# Reviewing an antibody Fv against a DUF3572 family protein

The binder covers a largely helical surface on a DUF3572 family protein from Alphaproteobacteria, where exposed hydrophobic side chains lie among small polar groups and several acidic residues. None of these binders has been made or tested, so every structure and effect on binding described here is a computed prediction.

Target sequence: MDKDRAEIISINCLSFIAADEKYLAGYLNLTGTDIYQLKKNTENPDEMPSILASVLDYLMQNETYLIEFSEVYEVDPTDIQKARRLFPGADLF

Starting Fv: VH: EVQLVESGGVLVKPGGSLKLSCAASGFTFSSYRMSWVRQTPEKRLEWVATINKKGDRTYYTDDVKGRFTVSRDNARNNLFLQMSHLRSEDTGIYYCSRVNDSNAIDFWGRGTTLTVSS VL: DIQMTQSPTSLSVSVGETVTITCRISENAFLAVAWYQQKEGKSPQLLVYAASYLADGVPSRFSGSGSGTQYSLKINSLQSEDFGNYYCQHTTPKGSTFGGGTKVEIK

This is the structural model for those sequences.
């Protein structure tokens, strides 16, 4: 998978969870982050790759949300797995 | 070569109905989400509607809900906008728009002009 | 409701100058921002998507940046063909909002 393609998928995932209060709250709770810290980190280019990795992990752990994202964006769910490999921490799996 | 050619824009009285069409060519039409975007006489851009690749999910700006219906015919490479109960605020240039994976419009048609006036 | 404020509303500049156009969004856009150019009598054309990705065929003097609630389009060493109107857009698959536009004109 092309690196730019993976980043676009990941940005779409971030936008998807941020647009719904339930998804966003679940993400913040799972990652141990609050909304203030997330906002700060998404404004820092050095932190963004880790944020995008965690968003992909969140969706992959939540099959219902993964299916809804895949239907709304019309993306193959396996492309989310492929995209994850291009972000920090991929080699741990 | 990608082409999007709109047609059907005319002068219509308030309360009227009209169907806009867009003929697509030069790309695999069924592989793209499509949108209608209008430009007001004041040059503001306004998103109107989006339809998914299959045509079974549609989204509308609040101002047009209940009045406009977006549809597509993937066999014939056509996008449509059925409009009813037209108001003067609906006046503008209507663009057939191809949506990329980032929800940005990577190709705009030439536009068709709708004027709603007494 | 998402409010988008684009500034400045107009610019008067000379060829060779560097131009920055800013888009402020009432909520975090999470990089879901695009930029368009529209020349007089023409349809808009995509310049930037996902905040910083340059569309195919767009000259490298254009660049997009930003995060959170503020995004910018930069034109380095403006050329005569760059005069026109510029629009930012915040997008989701279920809706989008455009900025009010910035007219870039010759000084």

The prefixes H: and L: mark the binder's heavy and light chains, and residues without a prefix belong to the target. Numbering runs sequentially along each chain and follows no antibody scheme.

At the start, CDR-L1 lies across Ile11, Leu14, Ala18, Leu38, Thr42 and Met48, while L:Tyr49 and L:Tyr53 cover Ile8. CDR-H3 reaches Arg5 and Asn12, CDR-L3 rests on Val72 and Tyr73, and CDR-H2 faces Glu71 and Glu74. Each trial edits the best design so far, called the reference, and is compared with it.

## Trial 1: L:p.Leu31Phe

The CDR-L1 edit L:p.Leu31Phe scores about level with the starting design and is not kept. Leucine lies against Ile11 and Met48, whereas the larger ring keeps Met48 and exchanges Ile11 for Thr42. L:Asn28 also loses its hydrogen bond to Thr42, so the gains and losses may simply cancel.

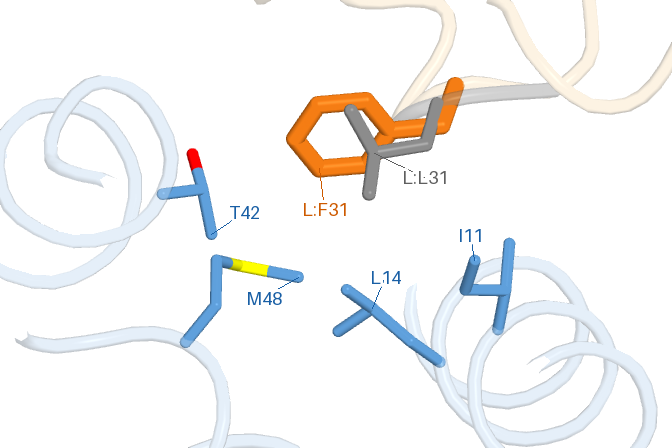
L:p.Leu31Phe is shown with the old side chain in gray, the new one in orange, and target residues Ile11, Leu14, Thr42 and Met48 in blue. In every panel, a dashed line is a polar contact in that particular model; only those that persist from model to model count as bonds in the text.

## Trial 2: L:p.Phe30Met and L:p.Leu31Glu

With L:p.Phe30Met and L:p.Leu31Glu together in CDR-L1, the modelled interface deteriorates. Methionine retains the ring's contacts with Leu14 and Ala18 and adds Ser15, but gives up Leu38 and Thr42. Glutamate only grazes Ile11 and Met48, which leucine covers. A carboxylate is probably a poor partner for those nonpolar side chains, although either edit could carry the cost.

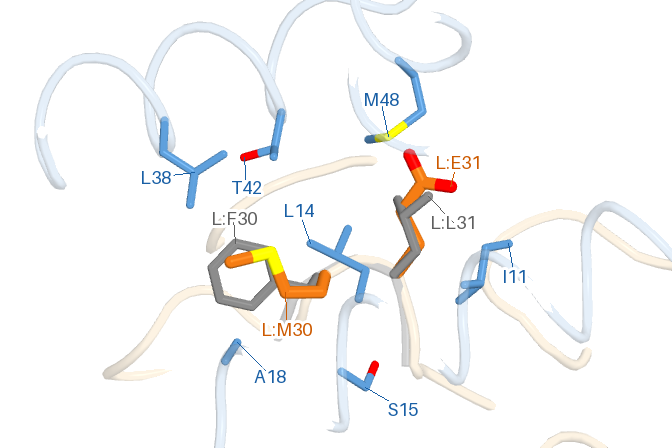
L:p.Phe30Met and L:p.Leu31Glu appear with Ile11, Leu14, Ser15, Ala18, Leu38, Thr42 and Met48.

## Trial 3: L:p.Ala32Gln

L:p.Ala32Gln, also in CDR-L1, scores far above the reference and replaces it. Alanine hardly reaches Ser15, while glutamine rests against it and hydrogen-bonds to Asn12. Nearby, L:Phe30 trades Leu38 for Ser15, and L:Leu31 loses Met48. The gain belongs to this single edit, plausibly because a longer, neutral polar side chain can engage residues a helical turn apart.

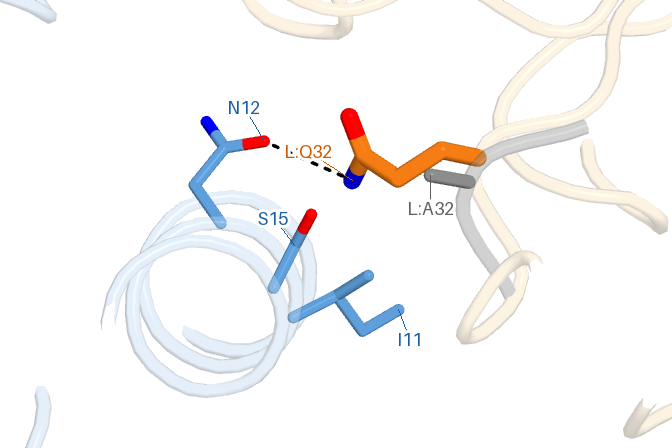
L:p.Ala32Gln is drawn beside Ile11, Asn12 and Ser15.

## Trial 4: H:p.Lys54Gly and L:p.Tyr53Ser

Combining H:p.Lys54Gly in CDR-H2 with L:p.Tyr53Ser in CDR-L2 gives a design that scores below the reference. The heavy-chain position only skims Glu74 with either residue. The tyrosine, however, lies over Asp4 and Ile8 and hydrogen-bonds to Glu7, and serine holds no lasting contact. That loss seems the likelier cause, and a new salt bridge from H:Arg33 to Glu74 does not rescue the pair.

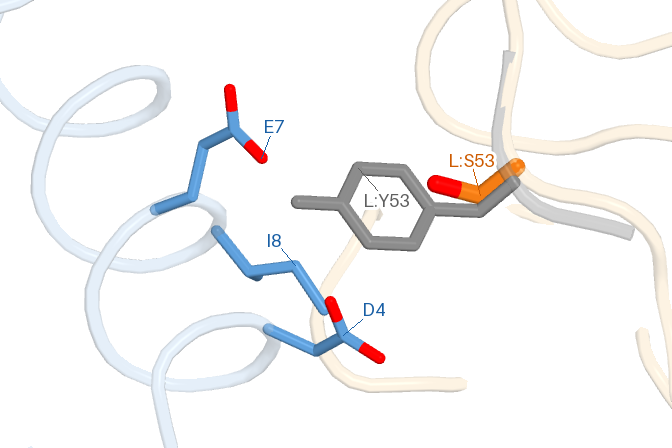
L:p.Tyr53Ser is shown with Asp4, Glu7 and Ile8.

## Trial 5: H:p.Lys53Arg and H:p.Asn100Asp

H:p.Lys53Arg in CDR-H2 and H:p.Asn100Asp in CDR-H3 improve the modelled interface, and both are carried forward. Like lysine, arginine lies against Glu74 and hydrogen-bonds to it through the binder's main chain. It adds a salt bridge and a hydrogen bond to the glutamate's backbone, as suits a guanidinium group rich in donors.

Around it, H:Arg33 pairs with Glu74, H:Asn52 eases away from that residue, and H:Asn103 gains a hydrogen bond to Asn12. Neither H:Asn100 nor H:Asp100 touches the target consistently, but an indirect contribution remains possible.

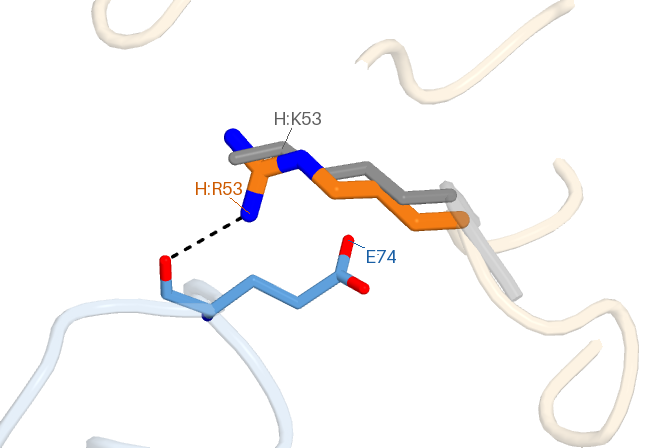
H:p.Lys53Arg appears next to Glu74.

## Trial 6: H:p.Arg33Lys

The CDR-H1 edit H:p.Arg33Lys scores below the new reference. Lysine still touches Glu74 but lacks the salt bridge, and the bond from H:Asn103 to Asn12 disappears too. Since the charge is unchanged, arginine's reach and hydrogen-bonding geometry appear to matter here.

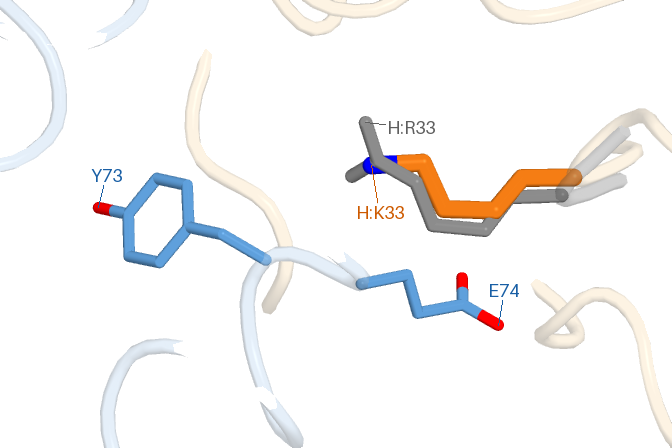
H:p.Arg33Lys is drawn with Tyr73 and Glu74.

## Trial 7: H:p.Asn103Gly and L:p.Tyr53Phe

When H:p.Asn103Gly in CDR-H3 accompanies L:p.Tyr53Phe, the modelled interface deteriorates sharply. Glycine loses the hydrogen bond to Asn12. Phenylalanine still covers Asp4, Glu7 and Ile8 but has no hydroxyl to offer Glu7. Elsewhere, H:Arg33 releases Glu74 and L:Lys94 leaves Val72. Lost polar contacts and a more flexible CDR-H3 could both contribute.

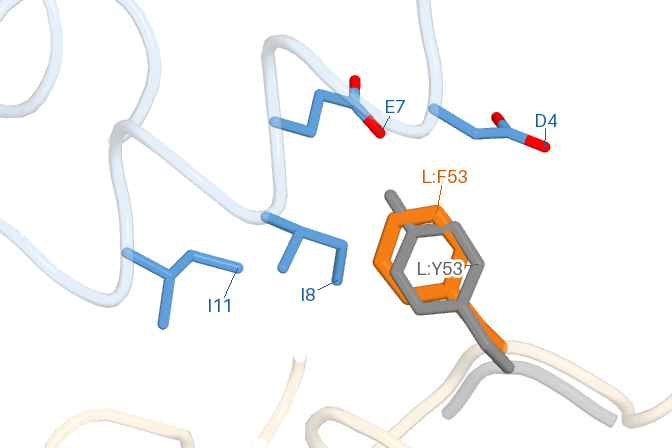
L:p.Tyr53Phe is shown beside Asp4, Glu7, Ile8 and Ile11.

## Trial 8: L:p.Leu31Ile

L:p.Leu31Ile makes no clear difference, so the reference stays. The beta-branched isomer gives up leucine's contact with Ile11 and only brushes Ser15. L:Phe30 and L:Gln32 stop resting against Ser15, but L:Phe30 gains a backbone hydrogen bond to it and reaches Ile35, while L:Asn28 meets Lys39. The loop seems to find a different arrangement of similar worth.

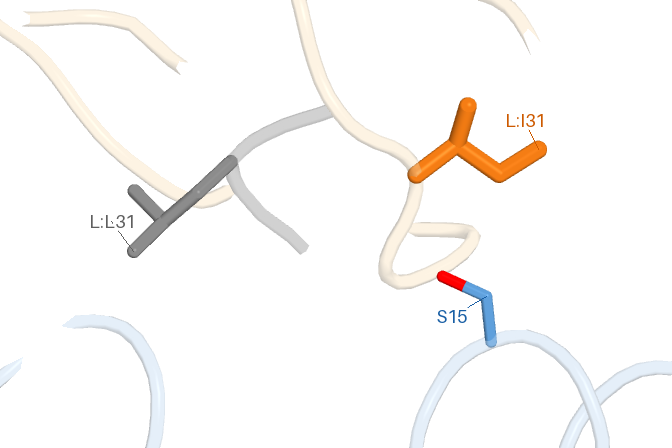
L:p.Leu31Ile appears near Ser15, with the old binder superimposed on the new pose.

## Trial 9: H:p.Arg53Asn and L:p.Pro93Val

H:p.Arg53Asn, paired with the CDR-L3 edit L:p.Pro93Val, scores below the reference. Short, neutral asparagine stays against Glu74 but loses the salt bridge and the bond to that residue's backbone, and H:Arg33 disengages as well. Valine covers Val72 and Tyr73 as proline does. The contacts point to lost charge pairing at Glu74, though removing proline's rigidity may also count.

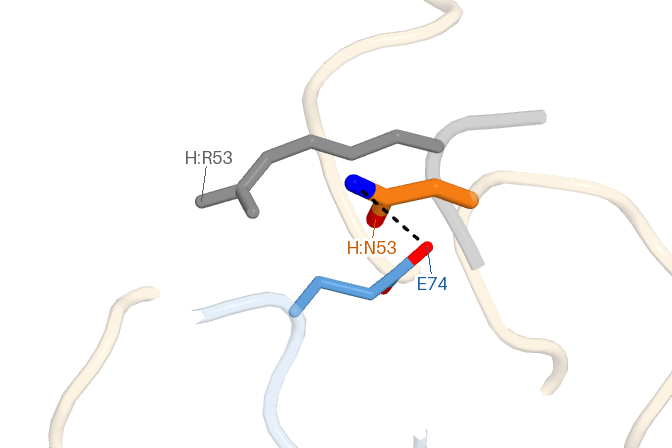
H:p.Arg53Asn is drawn beside Glu74.

## Trial 10: H:p.Ser102Asp and L:p.Phe30Leu

The design carrying H:p.Ser102Asp in CDR-H3 and L:p.Phe30Leu scores far below the reference. Aspartate, like serine, only grazes Ile8. Leucine keeps Leu14, Ser15 and Thr42 but loses Ala18, and L:Gln32 gains a hydrogen bond to Ser15. These small shifts do not explain so large a drop. One possibility is the cost of another carboxylate beside H:Asp100, H:Asp101 and the nonpolar Ile8.

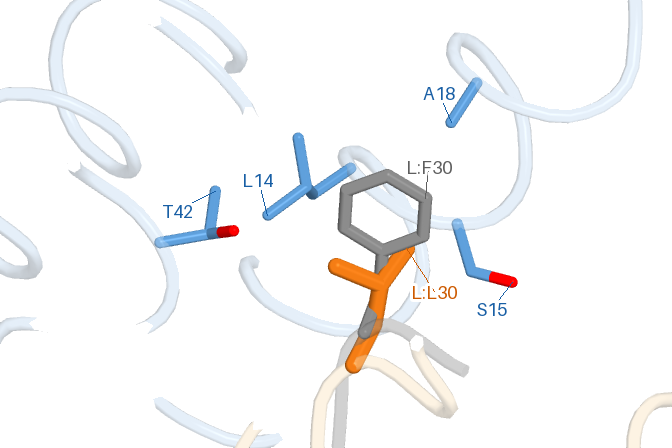
L:p.Phe30Leu is shown with Leu14, Ser15, Ala18 and Thr42.

## Trial 11: H:p.Arg33Tyr and H:p.Arg57His

After H:p.Arg33Tyr in CDR-H1 and H:p.Arg57His in CDR-H2, the modelled interface deteriorates greatly. Tyrosine touches Glu74 and hydrogen-bonds to the Val72 backbone, but cannot form arginine's salt bridge. Histidine makes no stable contact, whereas H:Arg57 pairs with Glu68 and Glu71. H:Asn52 gains a hydrogen bond to Glu74, but the like-charged H:Asp56 also comes close to that glutamate. Stripping positive charge from the face opposite this acidic patch is the likely problem.

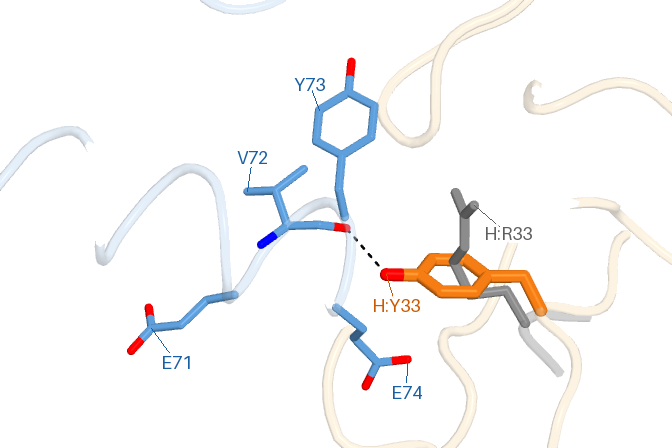
H:p.Arg33Tyr appears with Glu71, Val72, Tyr73 and Glu74.

## Trial 12: H:p.Arg53His and L:p.Tyr53Phe

Together, H:p.Arg53His and L:p.Tyr53Phe score below the reference. Histidine, usually uncharged, hydrogen-bonds to Glu74 without replacing the salt bridge. Phenylalanine preserves the ring's contacts but drops the bond to Glu7. The H:Arg33 salt bridge and the H:Asn103 bond to Asn12 also go, so the cost may be spread over both chains.

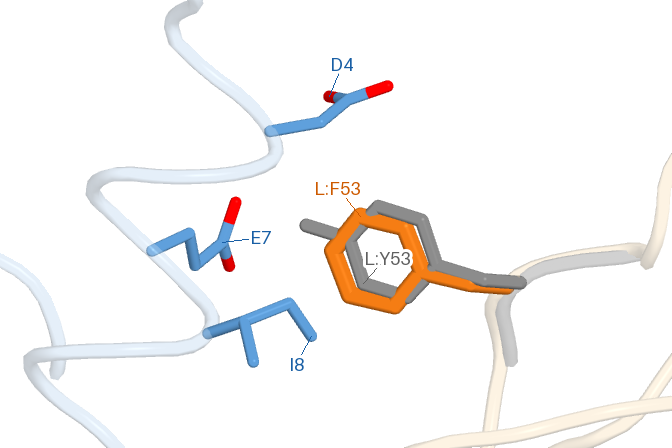
L:p.Tyr53Phe is drawn against Asp4, Glu7 and Ile8.

## Trial 13: L:p.Tyr49Glu and L:p.Thr92Leu

With L:p.Tyr49Glu in the framework and L:p.Thr92Leu in CDR-L3, the modelled interface deteriorates. Tyrosine covers Ile8, whereas glutamate finds no steady partner. Threonine lightly touches Ser15 and Tyr73, and the bulkier leucine only brushes Ser15. H:Asn103 exchanges its Asn12 bond for contact with Tyr73. Uncovering the hydrophobic Ile8 is a reasonable explanation, but the edits are not separated.

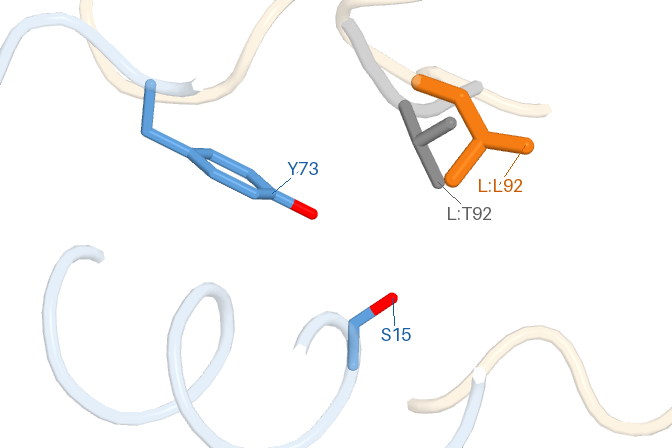
L:p.Thr92Leu is shown near Ser15 and Tyr73.

## Trial 14: H:p.Arg53Gln and H:p.Arg57Phe

The CDR-H2 pair H:p.Arg53Gln and H:p.Arg57Phe scores far below the reference. The arginines being replaced form salt bridges to Glu68, Glu71 and Glu74, which neutral side chains cannot do. The variant cannot be placed reliably on the target, so its contacts are unknown, and lost charge complementarity is only an inference.

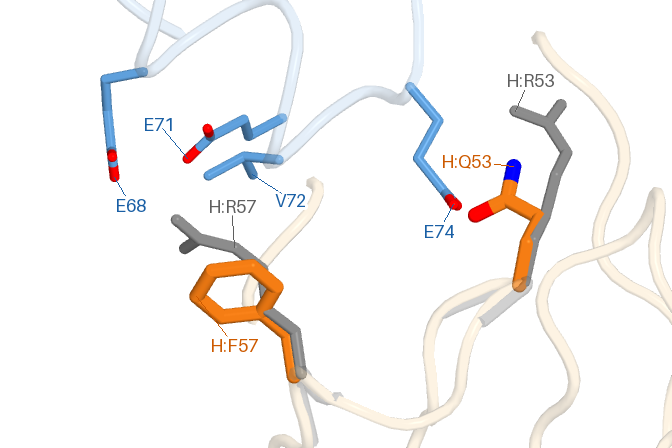
H:p.Arg53Gln and H:p.Arg57Phe are overlaid on the earlier design's pose, beside Glu68, Glu71, Val72 and Glu74.

## Trial 15: H:p.Asn52Arg and L:p.Tyr53Phe

Introducing H:p.Asn52Arg in CDR-H2 alongside L:p.Tyr53Phe puts the design below the reference. Where asparagine scarcely reaches Glu74, arginine forms a salt bridge with it and bonds to the Glu71 backbone. However, H:Arg53 loses its bond to the Glu74 backbone, H:Asn103 its bond to Asn12, and the light-chain ring its bond to Glu7. The new arginine may compete with its neighbor, or the missing hydroxyl may outweigh any benefit.

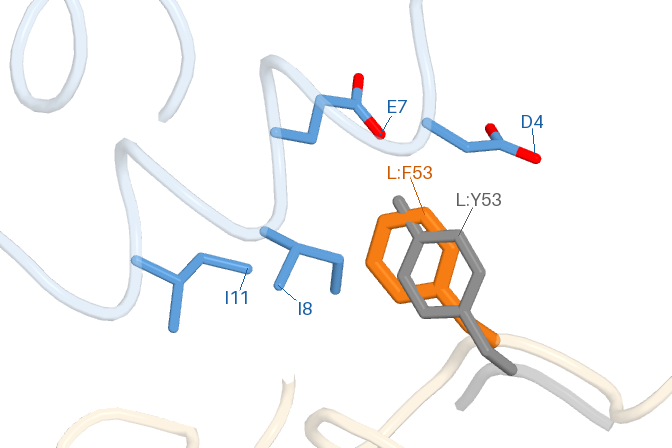
L:p.Tyr53Phe appears with Asp4, Glu7, Ile8 and Ile11.

## Trial 16: H:p.Arg53Asn and L:p.Tyr53Asn

Under H:p.Arg53Asn and L:p.Tyr53Asn, the modelled interface deteriorates severely. H:Asn53 hydrogen-bonds to Glu74, but neither it nor H:Arg33 forms a salt bridge there. L:Asn53 only skims Asp4 and Glu7 and no longer reaches Ile8. Small amides seem unable to supply the charge at one site or the broad aromatic surface at the other.

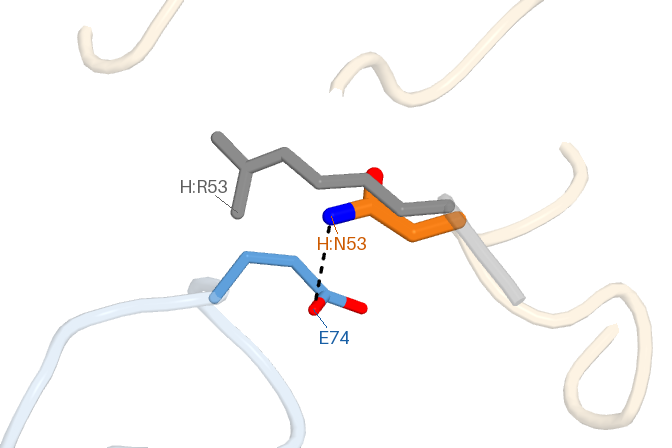
H:p.Arg53Asn is shown facing Glu74.

## Trial 17: L:p.Leu31Phe and L:p.Thr92Gly

L:p.Leu31Phe with L:p.Thr92Gly scores above the reference, and both edits are kept. Phenylalanine retains leucine's contact with Ile11 and extends to Thr42 and Met48. Glycine gives up threonine's faint contacts with Ser15 and Tyr73, and H:Asn103 loses its bond to Asn12.

Wider hydrophobic coverage is a plausible benefit, yet the same phenylalanine makes no clear difference in trial 1, where it misses Ile11. Its value may depend on L:Gln32 or L:Gly92, or the glycine may help in its own right.

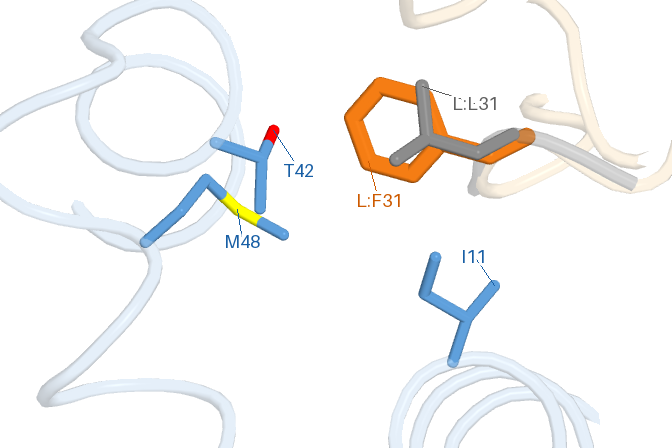
L:p.Leu31Phe is drawn among Ile11, Thr42 and Met48.

## Trial 18: H:p.Arg57Lys and L:p.Phe30Glu

H:p.Arg57Lys and L:p.Phe30Glu score about the same as the reference and are not adopted. Lysine preserves the salt bridge to Glu71. Glutamate lies against Leu14, Ser15 and Ala18 as the ring does, perhaps using its methylene groups while the charge stays solvated. In this background, the position does not appear to need an aromatic residue.

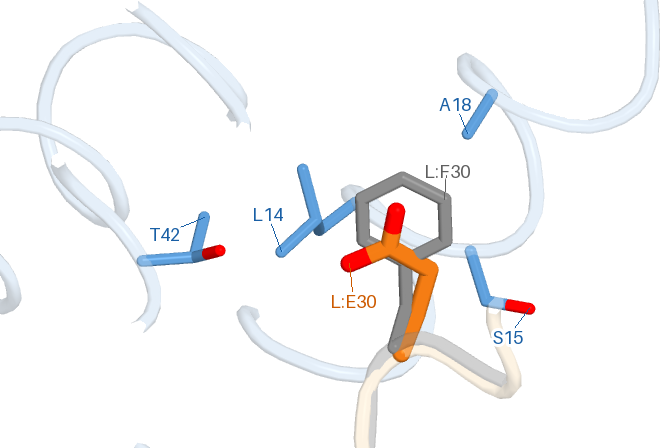
L:p.Phe30Glu appears beside Leu14, Ser15, Ala18 and Thr42.

## The final design

The best design is that of trial 17, which scores far above the start and has a confidently predicted interface. It carries H:p.Lys53Arg, H:p.Asn100Asp, L:p.Leu31Phe, L:p.Ala32Gln and L:p.Thr92Gly.

Final Fv: VH: EVQLVESGGVLVKPGGSLKLSCAASGFTFSSYRMSWVRQTPEKRLEWVATINRKGDRTYYTDDVKGRFTVSRDNARNNLFLQMSHLRSEDTGIYYCSRVDDSNAIDFWGRGTTLTVSS VL: DIQMTQSPTSLSVSVGETVTITCRISENAFFQVAWYQQKEGKSPQLLVYAASYLADGVPSRFSGSGSGTQYSLKINSLQSEDFGNYYCQHTGPKGSTFGGGTKVEIK

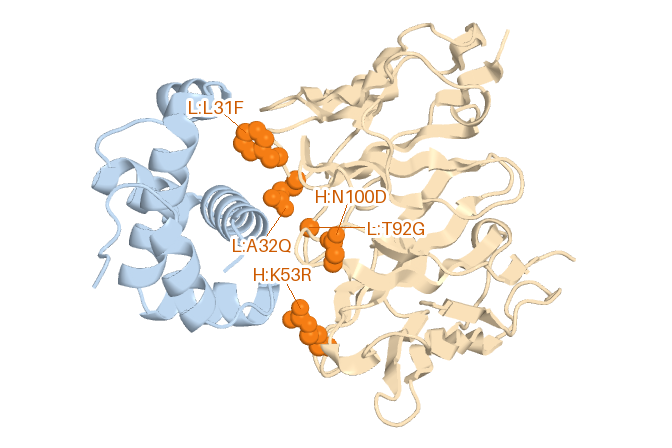
The whole final complex is shown with the target in pale blue, the binder in pale orange, and side chains that differ from the start as orange spheres.

## What this target wants from a binder

The predictions favor a neutral polar side chain that reaches Asn12 and Ser15, and L:Gln32 is the only gain traced to a single edit. Beside it, they favor hydrophobic coverage of Ile11, Thr42 and Met48 by L:Phe31, in combination with L:Gly92. The aromatic L:Tyr49 and L:Tyr53 suit Ile8, with the latter's hydroxyl serving Glu7, although both are only ever replaced alongside another edit.

Opposite Glu71 and Glu74, the predictions favor positive charge. H:Arg33 is preferred to lysine, H:Arg53 is supported by paired edits, and H:Arg57 appears to tolerate lysine. H:Asp101 at Arg5 and Asn12 and L:Pro93 at Val72 and Tyr73 also contribute contacts to the final model, but their individual importance is untested.

The changes to avoid, on these predictions, are neutralizing those arginines and shrinking the tyrosines. Acidic replacements for L:Phe31, L:Tyr49 or H:Ser102 also deserve caution, since each position faces a target isoleucine and each pair of edits placing an acid there scores below its reference.